The target is an Hpt domain-containing protein from Treponema sp.

Target sequence: MSYYKKAEWIRPSFNSKFTGNENMETFNRTLALEMVGDEAELLQELERSFVYDKIFDIKTLENLEATDKLEAAAYVHSFKGAARQIAAEKAAFSGQKLEDVLRGKAQGDLKELNSEFSSMLSEAIEIIRKDIE

Starting nanobody, numbered sequentially along the chain: EVQLVESGGRLVRTGGSLRLSCAASGRTLNDFGVGWFRQAPGKEREVVAAIVEGFGLIWHADFVKGRFTISRDNAKNTVYLQMNSLKPEDTAVYYCAAWQLNIARTRILAYWGQGTQVTVSS

Structure prediction before any mutation:
Amino acid sequence: MSYYKKAEWIRPSFNSKFTGNENMETFNRTLALEMVGDEAELLQELERSFVYDKIFDIKTLENLEATDKLEAAAYVHSFKGAARQIAAEKAAFSGQKLEDVLRGKAQGDLKELNSEFSSMLSEAIEIIRKDIE
Amino acid sequence: EVQLVESGGRLVRTGGSLRLSCAASGRTLNDFGVGWFRQAPGKEREVVAAIVEGFGLIWHADFVKGRFTISRDNAKNTVYLQMNSLKPEDTAVYYCAAWQLNIARTRILAYWGQGTQVTVSS
Repeated sequence: MSYYKKAEWIRPSFNSKFTGNENMETFNRTLALEMVGDEAELLQELERSFVYDKIFDIKTLENLEATDKLEAAAYVHSFKGAARQIAAEKAAFSGQKLEDVLRGKAQGDLKELNSEFSSMLSEAIEIIRKDIE
Repeated sequence: EVQLVESGGRLVRTGGSLRLSCAASGRTLNDFGVGWFRQAPGKEREVVAAIVEGFGLIWHADFVKGRFTISRDNAKNTVYLQMNSLKPEDTAVYYCAAWQLNIARTRILAYWGQGTQVTVSS
């Protein structure tokens, strides 16, 4: 698919009607491949990094939340960012909710949000691991 | 919105070096994947190198490994492509791109520059 067609097809005003978590996937491989210009080797590098290099630890997050919420937010931001770039849509959405609470932009139960984010990341990792193998 | 402006493309001799710059305005590139693509006459656009934010991953296509290096200066909101050992086959219009998943809209948000011409003579 040419980049001209992708760029012209994706417009902010068109996308406003799809706000929310409708049609979110644990791992949207088709979209992930499109995001890297259909370069399968680059996607494979991202997949390996997501599964093997970027390790989320919920205890680390809990400790940061107790001592420095901005550092906790930065920790979440890093994993949310990786989820966005590999089209792990559920994890990215969960991470955004959690980060918003940590930054004071929304209210929410940190214990529930931490568990949800950890779970969504784990589910994405399992599916992506199978795509590598 | 993000606006990307490439610069630095020019005519160079085989074996020469050139550095391309991609200046971003409107928003910072902190949350974007960024990369360089190229298109030669009569060919399809191809990815040359990328920095995928969130991973810290720096990636180069096999056809430029060891010769080209992508880098980023977040303070200047600028992405670079250092091009060494240039060959006539590297002649192309080089485009900078920035992209991210729009979680709320489940769509790719992508921005492209207008391109900068690189010509490598024998």

Every structure and binding effect described here is computed rather than measured.

## Step 1: W59L and R105W

What happens when the binder takes W59L in CDR2 and R105W in CDR3?

Result: The pair is inferior by the score and is dropped. In the starting design, binder W59 rests against target E39, L42 and E45, while binder R105 grazes target F18. The variant cannot be placed reliably, so blaming the loss of tryptophan's broad surface is only an inference.

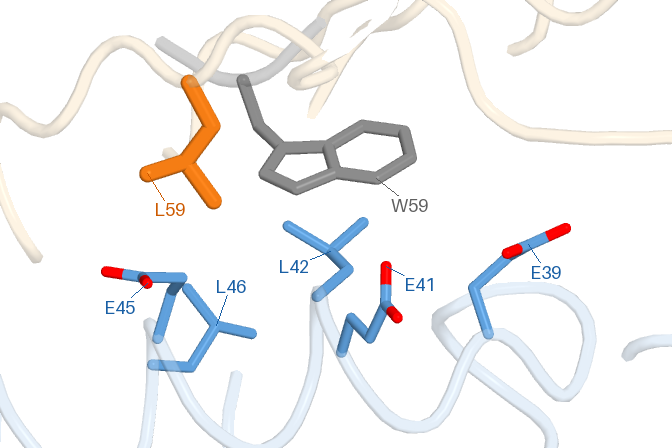
W59L near target E39, L42 and E45, with the old side chain gray, the new one orange and target residues blue. Here and below, any dashes link polar atoms that lie close in one sampled model; the text follows the consensus of the predictions, so the two can differ.

## Step 2: I108P

How does proline fare in CDR3, as I108P?

Result: I108P comes out ahead in the prediction and joins the parent sequence, on which subsequent mutations are made. Isoleucine contacts target L31, E34 and M35. Proline meets target I10 and L31 as the binder repositions. Its compact ring may fit better here, or usefully stiffen the loop.

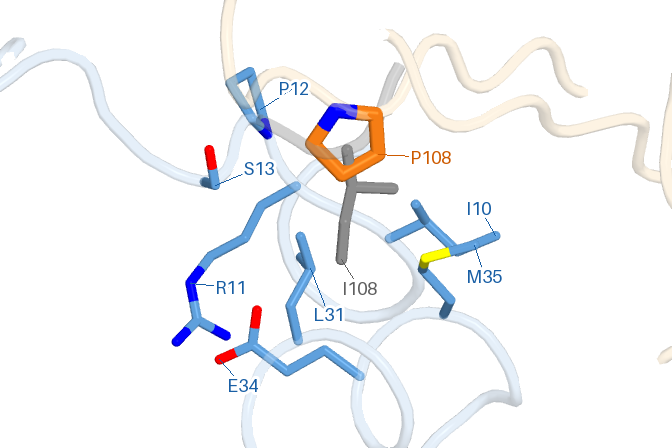
I108P beside target I10, L31, E34 and M35.

## Step 3: L101W and P108T

What do L101W and P108T do in CDR3?

Result: They bring a predicted loss, and the parent sequence stands. Binder L101 touches target M35 and R84, hydrogen-bonding to the latter through its backbone. In a shifted pose, tryptophan contacts target R84, E89 and A92 and bonds to E89 instead. Binder T108 trades target I10 for M35. The new hydrogen bond apparently does not offset the other changes.

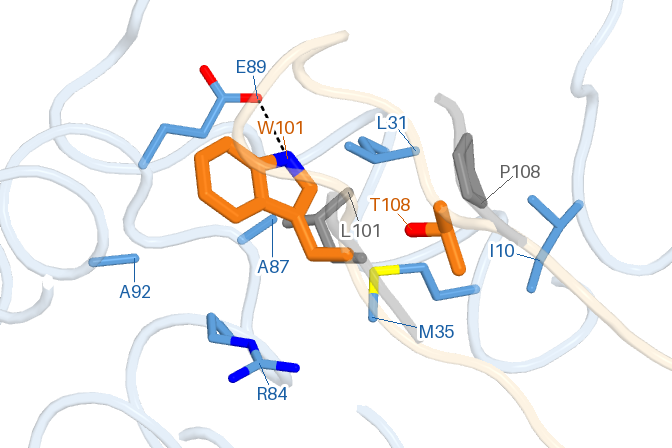
L101W and P108T among target I10, L31, M35, R84 and E89.

## Step 4: L101W and P108W

And if L101W is paired with P108W?

Result: This combination is computed to be unfavorable and is discarded. Binder W101 keeps the backbone bond to target R84 and reaches L31 and E89. Binder W108 lies against target L31, M35 and Q85. The pose moves, perhaps to accommodate the bulky rings, but neither mutation is tested alone.

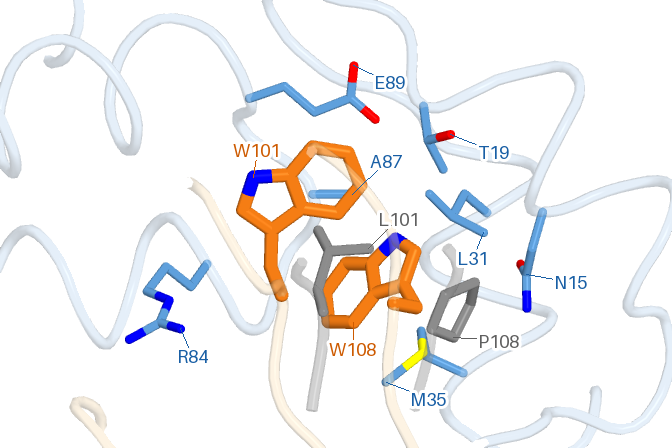
L101W and P108W among target L31, M35, R84 and E89.

## Step 5: F55R and Q100P

What follows from F55R in CDR2 with Q100P in CDR3?

Result: The variant is expected to be a much weaker binder and is rejected. Binder F55 occupies a largely nonpolar patch formed by target L46, S49, F50, A82, Q85 and I86, and binder Q100 leans on target R84. No dependable pose emerges afterward. Burying a charge is probably costly, and proline may also distort CDR3.

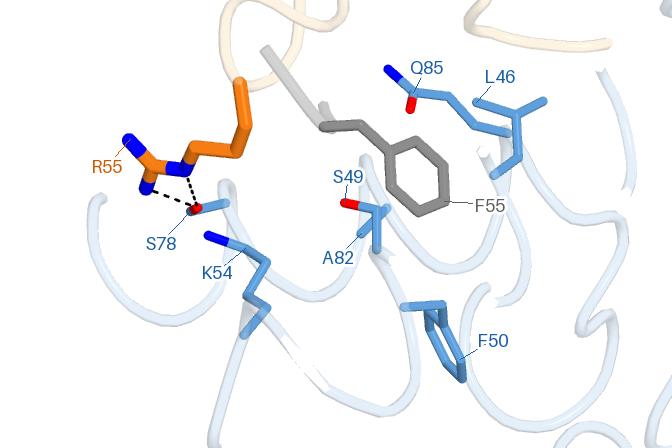
F55R near target L46, S49, F50 and A82.

## Step 6: G33D

How does CDR1 respond to G33D?

Result: A large predicted loss follows, so glycine stays. Binder G33 only brushes target Q85, and the aspartate variant has no trustworthy modelled placement. There may be little room here for a side chain, especially a charged one.

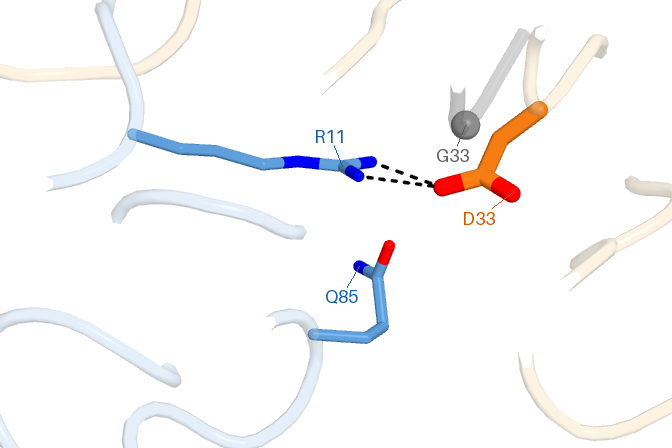
G33D with target R11 and Q85.

## Step 7: E53Y and T106V

What is the effect of E53Y in CDR2 and T106V in CDR3?

Result: The prediction is essentially unchanged, and neither is kept. Binder E53 skims target G81 and Q85, and binder T106 skims target E89. Neither replacement holds a consistent contact, suggesting peripheral positions. The backbones of binder D31 and G33 gain hydrogen bonds to target Q85, with no net benefit.

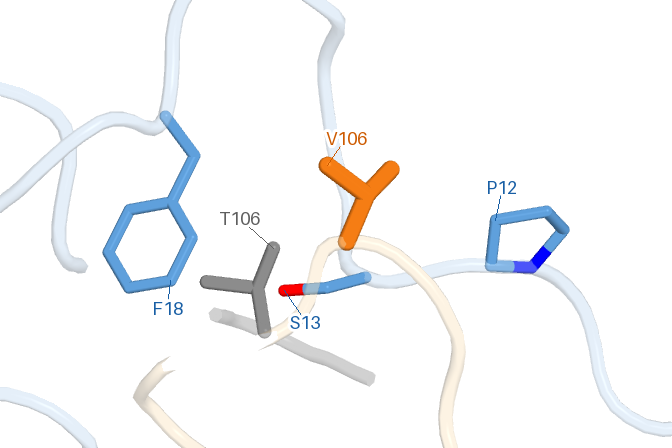
T106V near target P12, S13 and F18, with the old binder overlaid on the new pose.

## Step 8: F55L and I103V

How do smaller nonpolar side chains, F55L in CDR2 and I103V in CDR3, compare?

Result: The pair is superior by the score, and both enter the parent sequence. As the pose adjusts, binder L55 retains target L46, S49, F50 and A82 and adds a backbone hydrogen bond to S49. Binder V103 keeps target A92 and exchanges R84 for F93. Credit cannot be divided, but binder position 55 apparently needs no aromatic ring.

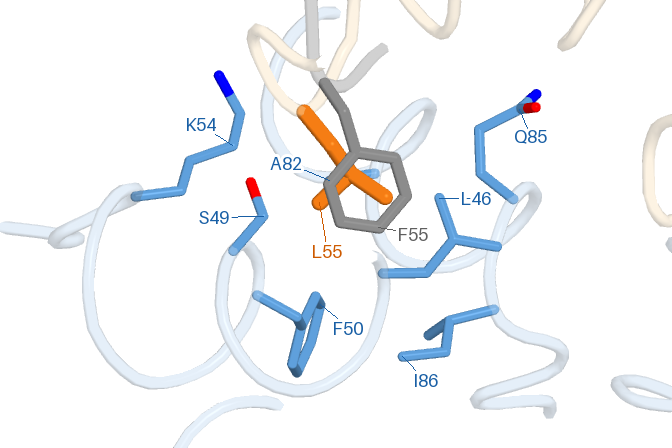
F55L beside target L46, S49, F50 and A82.

## Step 9: G54A and R105Q

What comes of G54A in CDR2 with R105Q in CDR3?

Result: This is a large predicted gain, and both carry forward. Binder G54 makes only glancing contacts, whereas alanine settles against target G81, where the absence of a side chain plausibly leaves room for a methyl group. Binder position 105 stays marginal, moving from target M24 to F14. In the altered pose, binder W99 gains a backbone bond to target Q85. Alanine seems the likelier contributor, though it is not isolated.

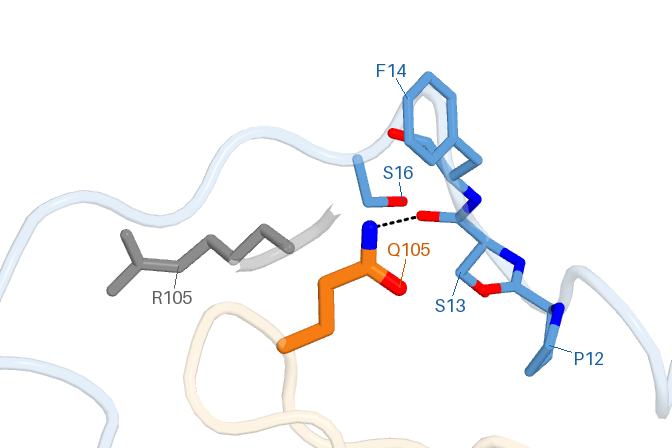
R105Q near target P12, S13 and F14, with the old binder overlaid on the new pose.

## Step 10: V103I and A104G

Where do the adjacent CDR3 mutations V103I and A104G lead?

Result: They are computed to be favorable, and both are retained. Isoleucine covers the same target residues as valine: R84, A92 and F93. Binder G104 lightly approaches target K17 through G20, where alanine has no lasting contact, and binder L101 gains target A87. Fuller packing, a more flexible turn, or both may be responsible.

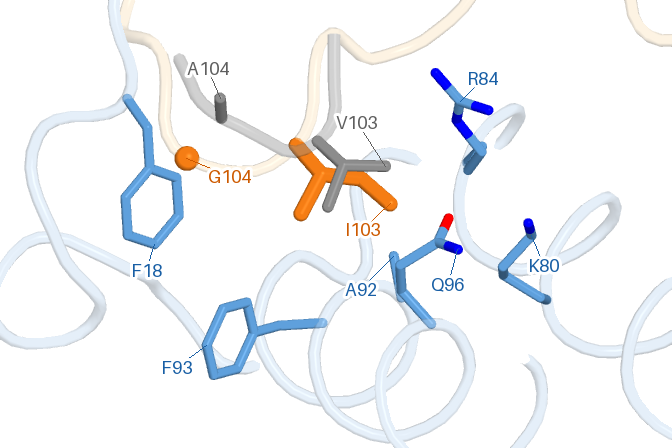
V103I and A104G near target F18, R84, A92 and F93.

## Step 11: A54G and Y111R

What happens with A54G in CDR2 and Y111R in CDR3?

Result: The variant comes out far behind in the prediction and is set aside. Binder position 54 loses its contact with target G81 and its backbone bond to target K54. Binder R111 gives up tyrosine's contact with target I10, and binder W99 loses its hydrogen bonds to target Q85. This fits a useful role for alanine, although removing tyrosine may matter too.

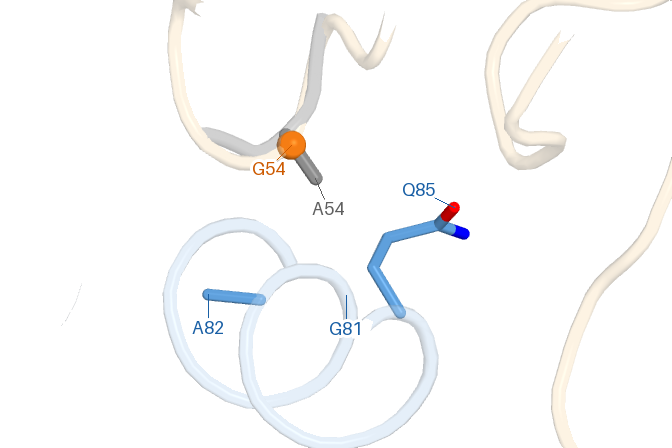
A54G beside target G81, A82 and Q85.

## Step 12: L57V and G104A

How do L57V in CDR2 and G104A in CDR3 perform?

Result: They are about level by the score, leaving the parent sequence unchanged. Valine, like leucine, contacts target E45 and L46, while alanine just reaches target T19. The pose moves and binder L101 loses its bond to the backbone of target R84, so the contacts do not readily explain the tie.

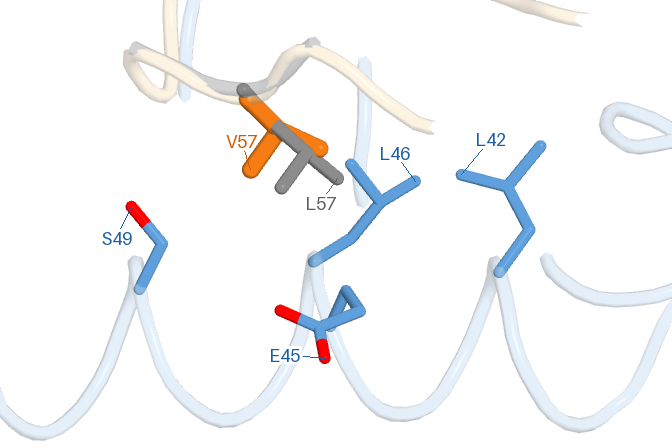
L57V near target L42, E45, L46 and S49.

## Step 13: L101D and I103A

What does CDR3 make of L101D and I103A?

Result: The pair is far inferior by the score and is not adopted. Binder D101 preserves the backbone bonds to target R84 but puts a negative charge near target E89. Binder A103 no longer reaches target R84, A92 or F93. Repulsion and lost nonpolar packing are both plausible causes.

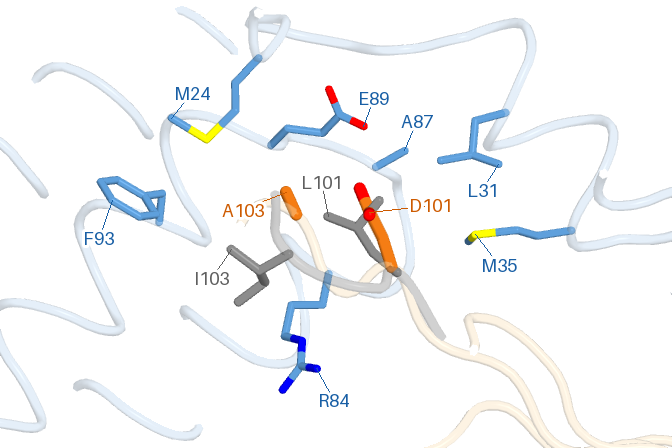
L101D and I103A among target M35, R84, E89 and F93.

## Step 14: L57V and Q100M

What if L57V in CDR2 comes with Q100M in CDR3?

Result: This variant is expected to be a stronger binder and becomes the parent sequence. Valine keeps target E45 and L46. Methionine forgoes glutamine's hydrogen bond to target R84 but still lies against it, perhaps suiting arginine's hydrocarbon stem. Binder I103 also gains target Q96. The tie in step 12 points toward methionine, but L57V has a different partner there.

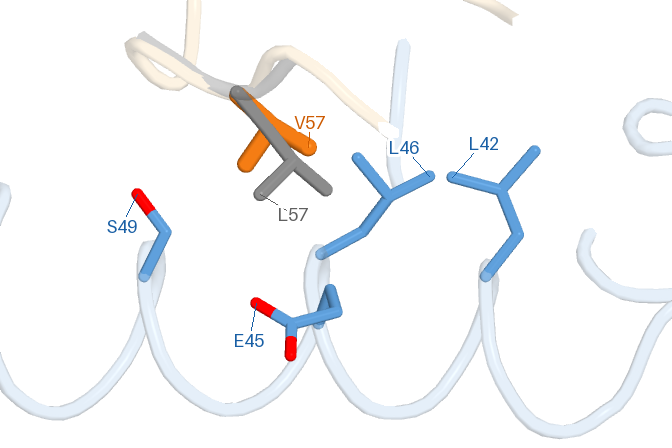
L57V alongside target L42, E45, L46 and S49.

## Step 15: G33S and L109E

How does the binder fare with G33S in CDR1 and L109E in CDR3?

Result: The outcome is a predicted loss, and neither is kept. Binder S33 hydrogen-bonds to target Q85, while binder W99 loses its bonds to that residue, suggesting competition. Binder E109 lacks even leucine's faint contact with target R84.

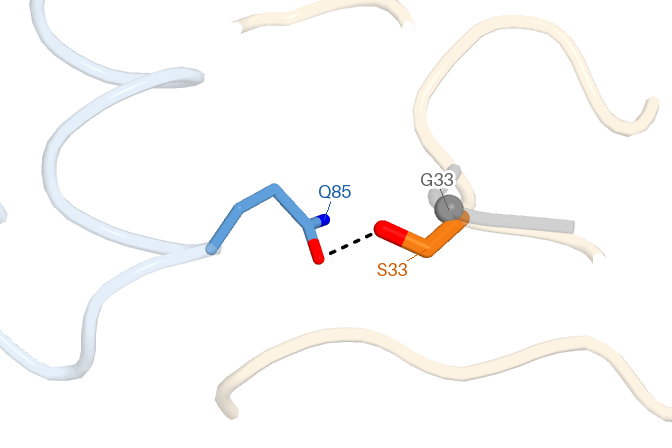
G33S beside target Q85.

## What the predictions favor

The best design comes from step 14 and is far ahead of the start in the prediction. It carries G54A, F55L, L57V, Q100M, A104G, R105Q and I108P.

Final sequence: EVQLVESGGRLVRTGGSLRLSCAASGRTLNDFGVGWFRQAPGKEREVVAAIVEALGVIWHADFVKGRFTISRDNAKNTVYLQMNSLKPEDTAVYYCAAWMLNIGQTRPLAYWGQGTQVTVSS

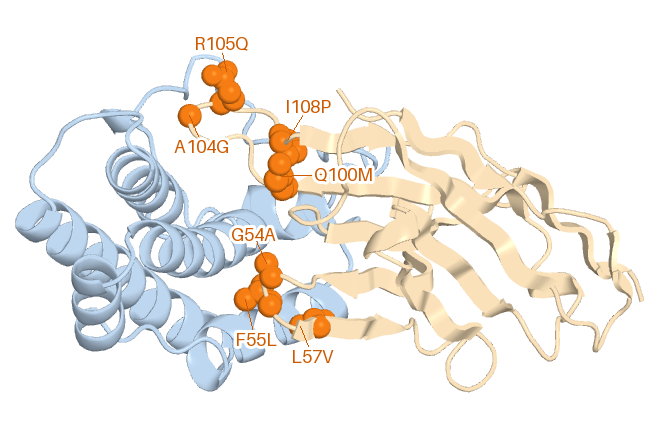
The final complex, with the target pale blue, the binder pale orange and side chains that differ from the start as orange spheres.

In binder CDR2, the predictions favor nonpolar side chains matched to the available space: alanine at 54 against target G81, leucine at 55 against target L46, F50 and A82, valine or leucine at 57, and tryptophan at 59 over target E39 and L42.

In binder CDR3, they favor W99 bonded to target Q85, aliphatic M100, L101 and I103 around target R84, and compact P108 against target L31 and M35. Most of these preferences rest on paired mutations.

The predictions argue against charge at binder position 55, an acid near target E89, tryptophan at binder 101 and trimming binder 103 to alanine. They favor leaving glycine at binder 33, next to target Q85.